# Side-chain choices for a minibinder against a putative gamma-glutamylcyclotransferase

The site on this putative gamma-glutamylcyclotransferase from Rhodospirillales posed a mixed chemical problem. Its strands and loops presented nonpolar prolines and methionines among exposed backbone groups and several arginines, so a binder had to cover greasy patches while accommodating their polar neighbours.

Target sequence: MPATDRGVLLFLYGSLLDPKVLARQSGEHGLARRLRPASLAGYARCPLRGTRYPTLVPHPGAMTEGALLRAGPAAFRRLAAYEGAEYRLTPVRPMTPRGPVRARAWIAPRWRAG

Starting minibinder, 72 residues: SEDEEEKAKEKKFKRRMKKFFAKLDKKNPGAFKSADDFWELMKKHVKKMWKRLLKAGGGDYDYDEDEVEDDN

Structure prediction before any mutation:
Amino acid sequence: MPATDRGVLLFLYGSLLDPKVLARQSGEHGLARRLRPASLAGYARCPLRGTRYPTLVPHPGAMTEGALLRAGPAAFRRLAAYEGAEYRLTPVRPMTPRGPVRARAWIAPRWRAG
Amino acid sequence: SEDEEEKAKEKKFKRRMKKFFAKLDKKNPGAFKSADDFWELMKKHVKKMWKRLLKAGGGDYDYDEDEVEDDN
């Protein structure tokens, strides 16, 4: 991780894009106003088997739209607990207007994707 | 001038895209048919991102230049 006082740069592509969910699960009201659009090349959104929640799978030619969020340490800890053991925090390179950036996304193991 | 500054920014962005394409193609050969196909797709997505940012009232991304994917 970069500096701990800056938090973690996350690529969000699922339920946390909902402002109410993000506020509740991060413990930080109004955090959704800091979301910025981003797209992730080479991954497709796919249901996590047995749930209504999504995951990402490597997929040639695919683009998944989502958002970047800098989550401070407290918000990150709460979001990590919300994502739980089903998802792994995975290095990804989402696209922004200034090019791809190094971020992280919660992605489930591929065998869990349905 | 402003025109020269904009050309420099676009050249820097295109260089980053070509290097990113090379890394992507190395890890997943054939993911995109060519660098030109990838470039056109990325331009489309970046244009969409700009439109969404302007519609939301603008705002900067919270990352530094050293977090932008570079030559490594």

Initially, binder helix 1 lay against the target loop around Pro97, helix 2 crossed target Pro37 and Met63, and an acidic tail met several target arginines. Each candidate was compared with the parent sequence, meaning the best design at that point. All structures, gains, losses and ties described here were computational estimates, with nothing measured.

## F32N and W50V

Binder Phe32, in the loop after helix 1, rested on target Ala41 and Gly61, while Trp50 in helix 2 touched target Pro97. The F32N/W50V candidate was predicted to be the weaker binder and was dropped. It yielded no reliable pose, so the cost could not be traced to either missing ring.

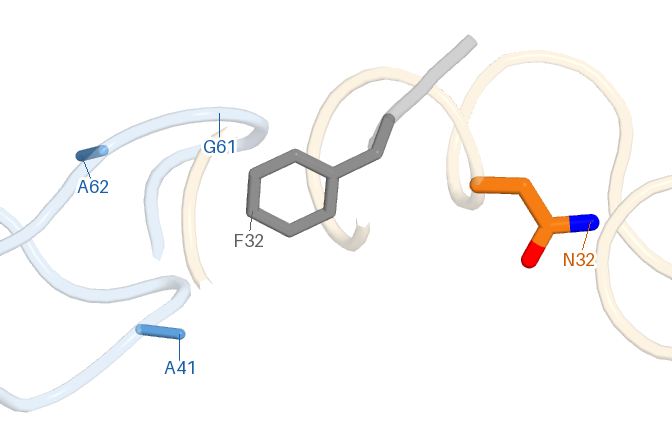
F32N beside target Ala41, Gly61 and Ala62, overlaid on the parent's pose, with the old side chain gray, the new one orange and target residues blue. Each close-up shows one of several predicted models, with close polar atoms joined by dashes; the text counts only contacts that most of the models share.

## F32S and D66S

Serines replaced binder Phe32, which touched target Ala41 and Gly61, and Asp66 in helix 3, whose backbone hydrogen-bonded to target Arg102. The model indicated that the pair weakened the interface, and no dependable pose emerged. Two losses with small polar residues at position 32 suggested that its ring mattered, although neither change was tested alone.

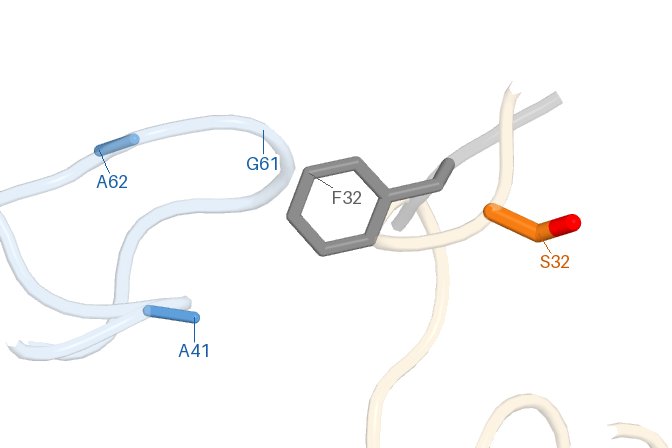
F32S overlaid on the parent's pose, near target Ala41, Gly61 and Ala62.

## R15K and W50A

Binder Arg15 in helix 1 had no steady target contact, whereas Trp50 leaned on target Pro97. The computed verdict on R15K with W50A was greatly improved binding, and this candidate became the parent sequence.

The pose shifted. Ala50 met target Pro37, while Lys15 still had no steady partner. Binder Asn28, Phe32 and Phe38 gained contacts with target Pro60, Met63 and Ala41, respectively, as helix 1 gave up some packing. Removing the bulky indole plausibly let helix 2 settle more favorably, though the two changes were never separated.

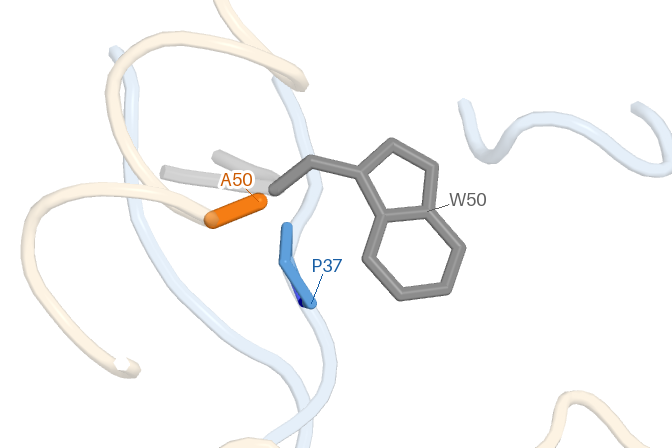
W50A beside target Pro37, with the earlier binder overlaid on the candidate's pose.

## F13Y

Binder Phe13 in helix 1 lay against target Pro97, Arg98 and Gly99. Built from the parent sequence, the F13Y candidate was the stronger binder in the prediction and was carried forward.

Tyr13 kept the Pro97 and Arg98 contacts. Binder Arg16, Phe20 and Met42 picked up target Gly99, Arg93 and Pro97, respectively, while some helix 2 contacts lapsed. A more polar ring may have suited this arginine-bearing loop, but no new hydrogen bond explained the gain.

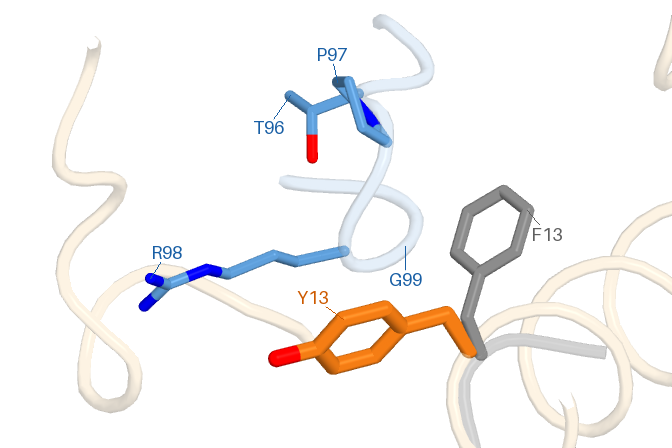
F13Y with target Thr96, Pro97, Arg98 and Gly99.

## Y13N and V46L

Binder Tyr13 touched target Pro97 and Arg98, and Val46 in helix 2 contacted target Pro37 and Pro97. According to the model, Y13N with V46L left the interface about as strong, so the parent sequence stayed.

Asn13 kept the same partners, and Leu46 additionally reached target Ala38 and Thr96. Binder Met42 lost packing and His45 lost its hydrogen bond to target Ser39, so the larger leucine may simply have redistributed contacts.

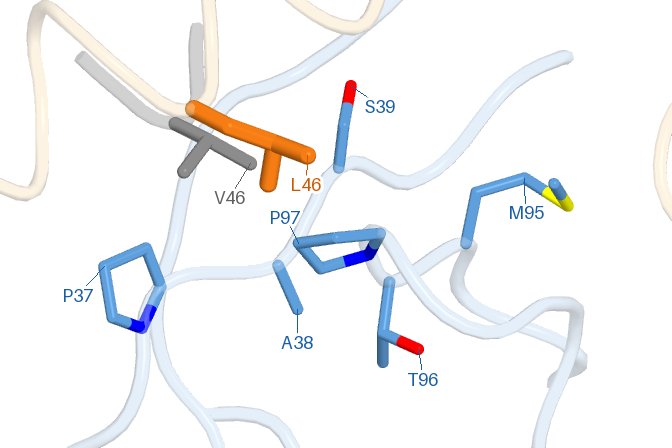
V46L among target Pro37, Ala38, Thr96 and Pro97.

## M49W and Y63K

Binder Met49 in helix 2 touched target Leu17, Pro37, Glu65 and Gly66. Tyr63, in the following loop, packed broadly around target Arg36, Pro37 and Pro97 and hydrogen-bonded to the Pro37 backbone. The predicted verdict on M49W with Y63K was sharply reduced binding.

No trustworthy pose remained. Tryptophan may have crowded the target strands, and lysine would have brought positive charge near arginines while removing a well-seated ring. Either could have accounted for the loss.

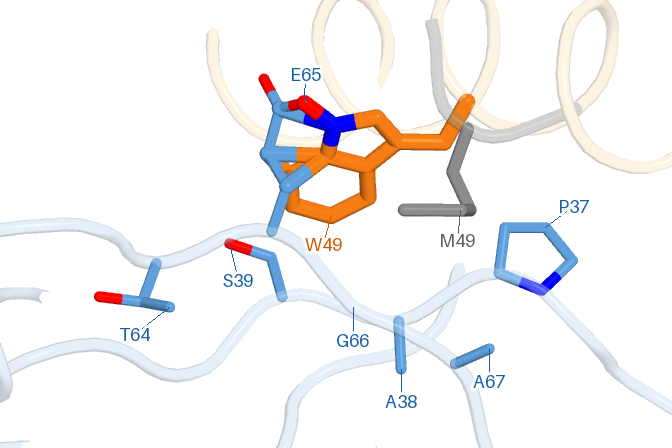
M49W near target Pro37, Ala38, Ser39, Glu65 and Gly66.

## L41N and E69Y

Binder Leu41 in helix 2 touched target Met63. Glu69 in helix 3 formed salt bridges with target Arg93 and Arg102 and a backbone hydrogen bond with Pro100. The L41N/E69Y candidate was computed to bind neither more nor less strongly and was set aside.

Asn41 still met Met63. Tyr69 kept the backbone bond and lay against target Arg93, Pro100, Val101 and Arg102, suggesting that the salt bridges were dispensable.

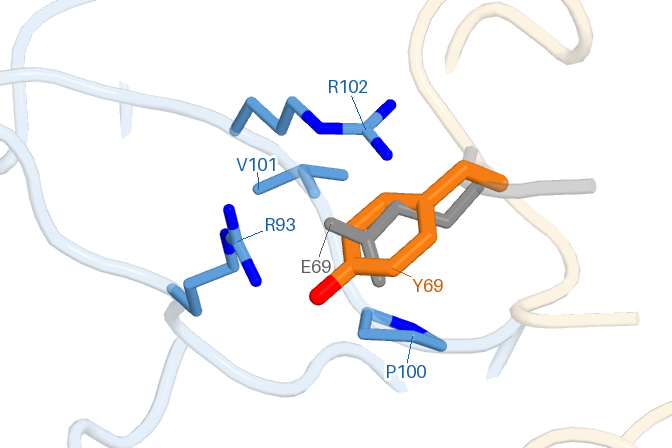
E69Y with target Arg93, Pro100, Val101 and Arg102.

## L41Y and G57E

Binder Leu41 rested on target Met63, while Gly57, just beyond helix 2, grazed target Arg33. Modelling showed L41Y with G57E severely weakening the interface.

The binder could not be placed reliably. Tyrosine may have been too bulky at position 41, or the loop may have needed backbone angles that glycine adopts more easily than glutamate.

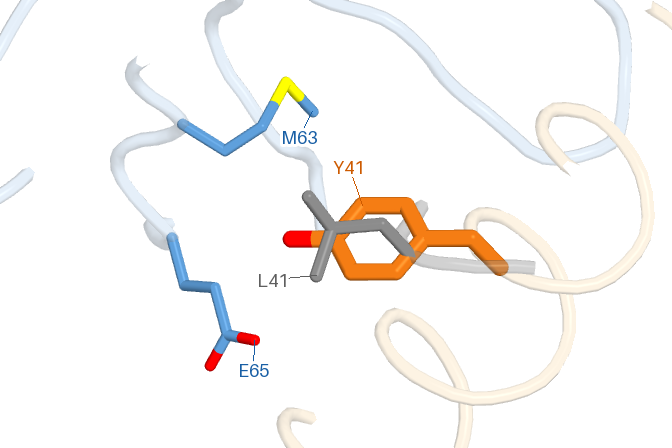
L41Y beside target Met63 and Glu65.

## L41K and A56E

These changes put charges into helix 2, where binder Leu41 touched target Met63 and Ala56 touched target Pro19. The modelled verdict was essentially unchanged binding, and neither was retained.

Lys41 and Glu56 kept those same partners. Their methylene groups probably supplied enough packing while their charged ends remained solvated.

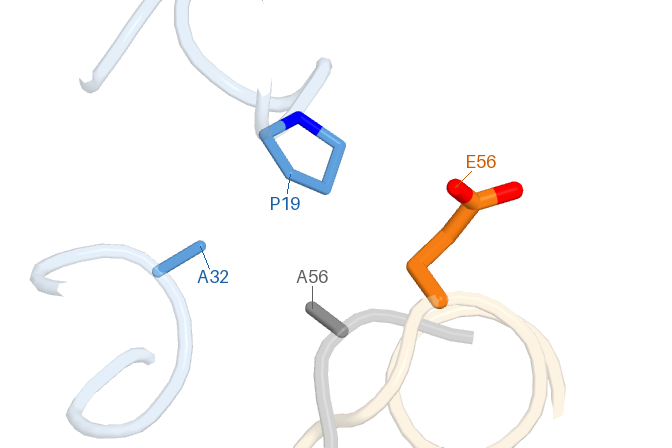
A56E near target Pro19 and Ala32.

## A31L and A56K

Binder Ala31, in the loop after helix 1, sat against target Pro60, and Ala56 against target Pro19. The candidate carrying A31L and A56K was predicted to be a much weaker binder.

There was no credible pose to interpret. Position 56 had accepted glutamate, so length alone seemed an unlikely problem there. The lysine's charge and the added bulk at position 31 both remained suspects.

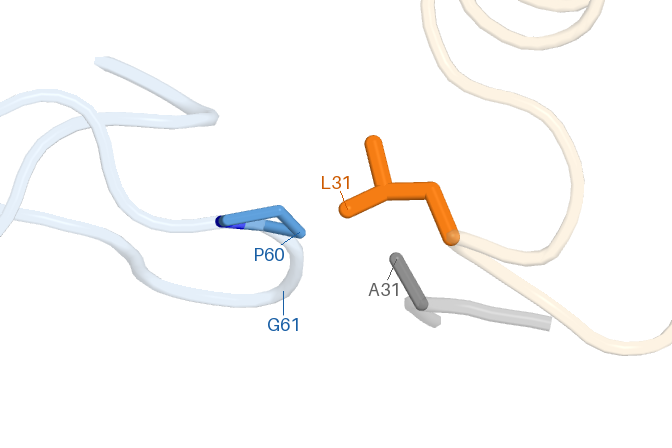
A31L with target Pro60 and Gly61.

## R16V and A31L

Binder Arg16 in helix 1 hydrogen-bonded to the backbone of target Arg98 and touched Gly99, while binder Ala31 met target Pro60. In the model, R16V with A31L weakened the interface substantially.

In a shifted pose, Val16 only brushed target Gly99 and Pro100. Leu31 contacted target Gly42 and Pro60 and made a backbone hydrogen bond with Gly61, but binder Asn28 and Phe38 lost packing. The missing arginine hydrogen bond and the disturbed packing could both have contributed.

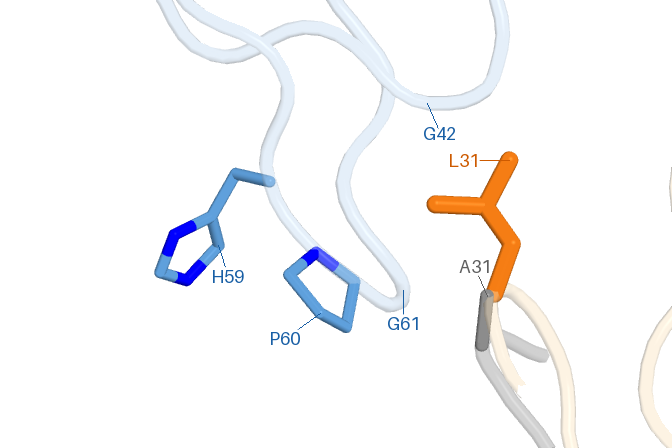
A31L near target Gly42, His59, Pro60 and Gly61, with the parent overlaid on the candidate's pose.

## Y13L and H45K

Binder Tyr13 covered target Pro97 and Arg98. His45 in helix 2 hydrogen-bonded to target Ser39 and lay along Met63, Thr64 and Glu65. For Y13L with H45K, the computed verdict was reduced binding.

The pose moved, and Leu13 retained only Arg98. Lys45 kept Met63 and formed a salt bridge with Glu65, but lacked the Ser39 bond. Binder Phe32 and Phe38 both left target Ala41, and the new charge pair apparently could not offset these losses.

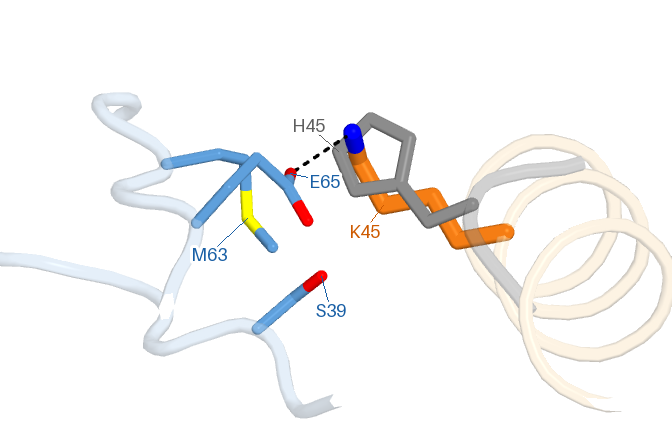
H45K beside target Ser39, Met63 and Glu65, with the parent overlaid on the candidate's pose.

## M49S and E69D

Both changes shortened binder side chains: Met49, which spanned target Leu17, Pro37, Glu65 and Gly66, and Glu69, which paired with target Arg93 and Arg102. This candidate was predicted to bind about as well as the parent sequence, which was kept.

Ser49 lost Leu17 but hydrogen-bonded to the Gly66 backbone, perhaps compensating for its smaller surface. Asp69 preserved both salt bridges.

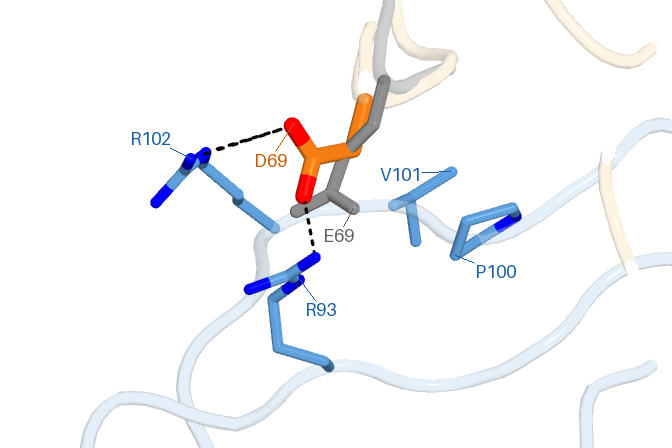
E69D with target Arg93, Pro100, Val101 and Arg102.

## V46K and E67D

Binder Val46 contacted target Pro37 and Pro97. Glu67 in helix 3 touched target Leu9 and formed salt bridges with Arg36 and Arg70. The model had V46K with E67D weakening the interface greatly.

No pose was reliable enough to show why. Burying lysine between prolines would probably have been costly, and the shorter aspartate may have struggled to reach both arginines.

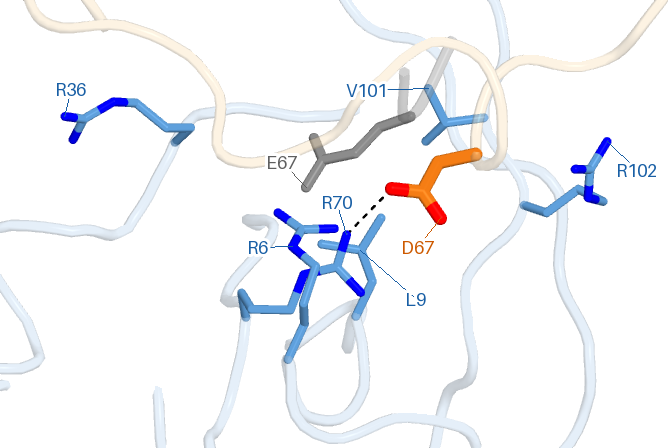
E67D among target Arg6, Leu9, Arg36 and Arg70.

## A56W

Binder Ala56, at the end of helix 2, touched target Pro19. The predicted verdict on A56W was little change in binding, so alanine stayed.

Trp56 reached target Leu17 as well as Pro19, but binder Arg52 lost its own Leu17 contact. The large ring seemed to trade one interaction for another.

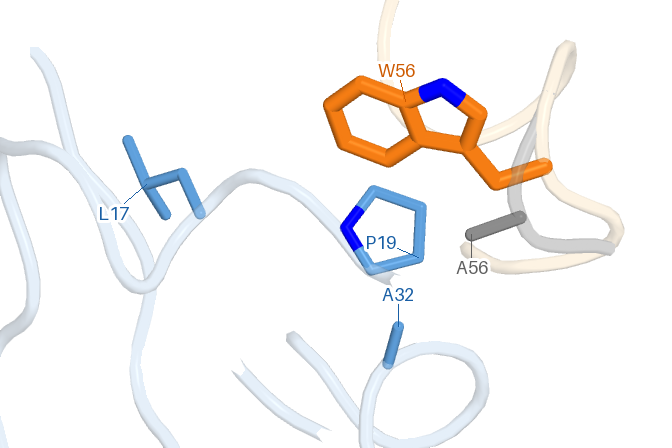
A56W beside target Leu17, Pro19 and Ala32.

## M17A and E69K

Binder Met17 in helix 1 lay on target Met95, while Glu69 engaged target Arg93, Pro100 and Arg102. The M17A/E69K candidate was computed to be the stronger binder and became the parent sequence.

Ala17 scarcely reached Met95, and Lys69 had no persistent target contact, so the contacts did not explain the gain. Exposed salt bridges often contribute little because their partners are already well solvated, which may have made these cheap to lose. Neither change could be credited alone.

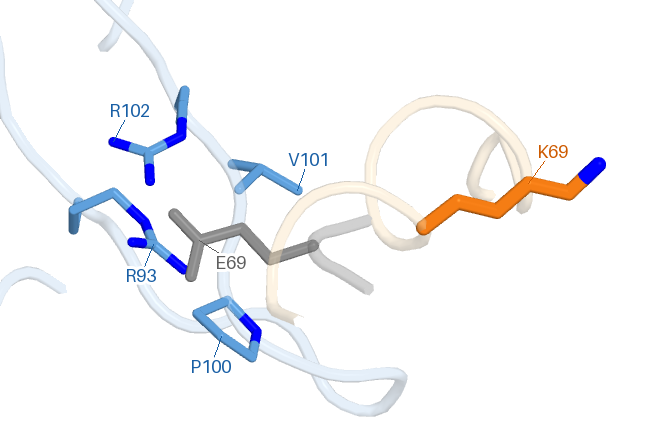
E69K with target Arg93, Pro100, Val101 and Arg102.

## M49L

Binder Met49 still contacted target Leu17, Pro37, Glu65 and Gly66. The model indicated that M49L weakened the interface.

Leu49 touched target Pro37, Gly66 and Ala67 but lost Leu17 and Glu65. Binder Leu53 and Ala56 also lost packing, and Asp62 lost its salt bridge to target Arg98. Branched leucine probably lacked methionine's flexible reach, and it could not offer serine's hydrogen bond in exchange.

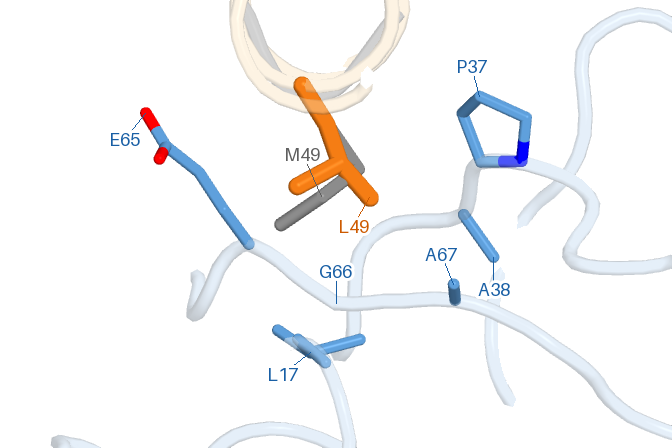
M49L among target Leu17, Pro37, Glu65, Gly66 and Ala67.

## A31L and Y63W

Binder Ala31 touched target Pro60, and binder Tyr63 nestled among target Arg36, Pro37, Thr96, Pro97 and Arg98, hydrogen-bonding to Pro37 and Arg98. The modelled verdict on A31L with Y63W was reduced binding.

Trp63 kept the packing but neither hydrogen bond. Leu31 added target Gly61, while binder Asn28 and Phe32 lost target Pro60 and Ala41, respectively. Every candidate containing A31L had lost ground, suggesting a poor fit, although it always came with another change.

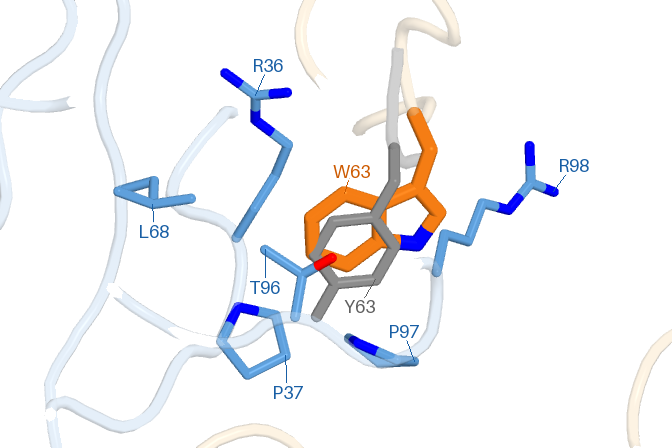
Y63W with target Arg36, Pro37, Leu68, Thr96, Pro97 and Arg98.

## What the predictions favored

The best design combined F13Y, R15K, M17A, W50A and E69K. It had a confidently modelled interface and was predicted to bind far better than the start.

Its sequence: SEDEEEKAKEKKYKKRAKKFFAKLDKKNPGAFKSADDFWELMKKHVKKMAKRLLKAGGGDYDYDEDEVKDDN

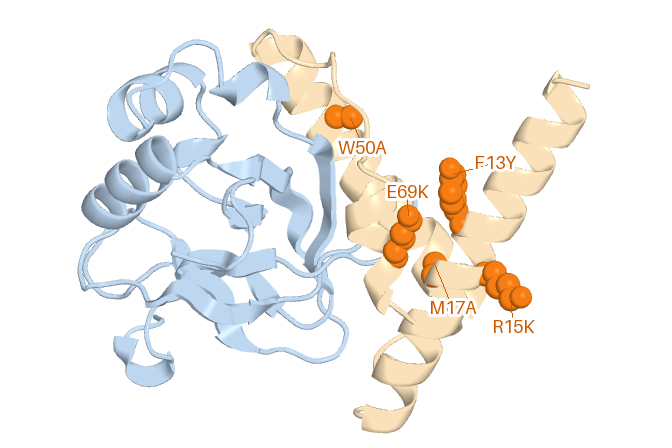
The whole complex, with the target pale blue, the binder pale orange and side chains that differ from the start as orange spheres.

The predictions favored a helix 2 fitted closely over target Pro37, Met63 and Pro97. On the binder, that meant a small residue at 50, an aliphatic one at 46 and histidine at 45. At 49, methionine beat leucine, while hydrogen-bonding serine was tolerated. Around this core, the preferred designs kept Phe32 and Phe38 against target Ala41 and Met63, Arg16 and Tyr63 bonded to the target backbone, and Glu67 paired with target arginines. Tyrosine outperformed phenylalanine at 13.

Binder position 41 accepted asparagine or lysine, 56 accepted glutamate or tryptophan, and 69 needed no acid despite the nearby arginines. Leucine at 49 was the clearest thing to avoid. Paired changes gave less certain warnings against bulk at 31, 49 or 50, small polar residues at 32, lysine at 46, L41Y together with G57E, and replacing Arg16 or Tyr63.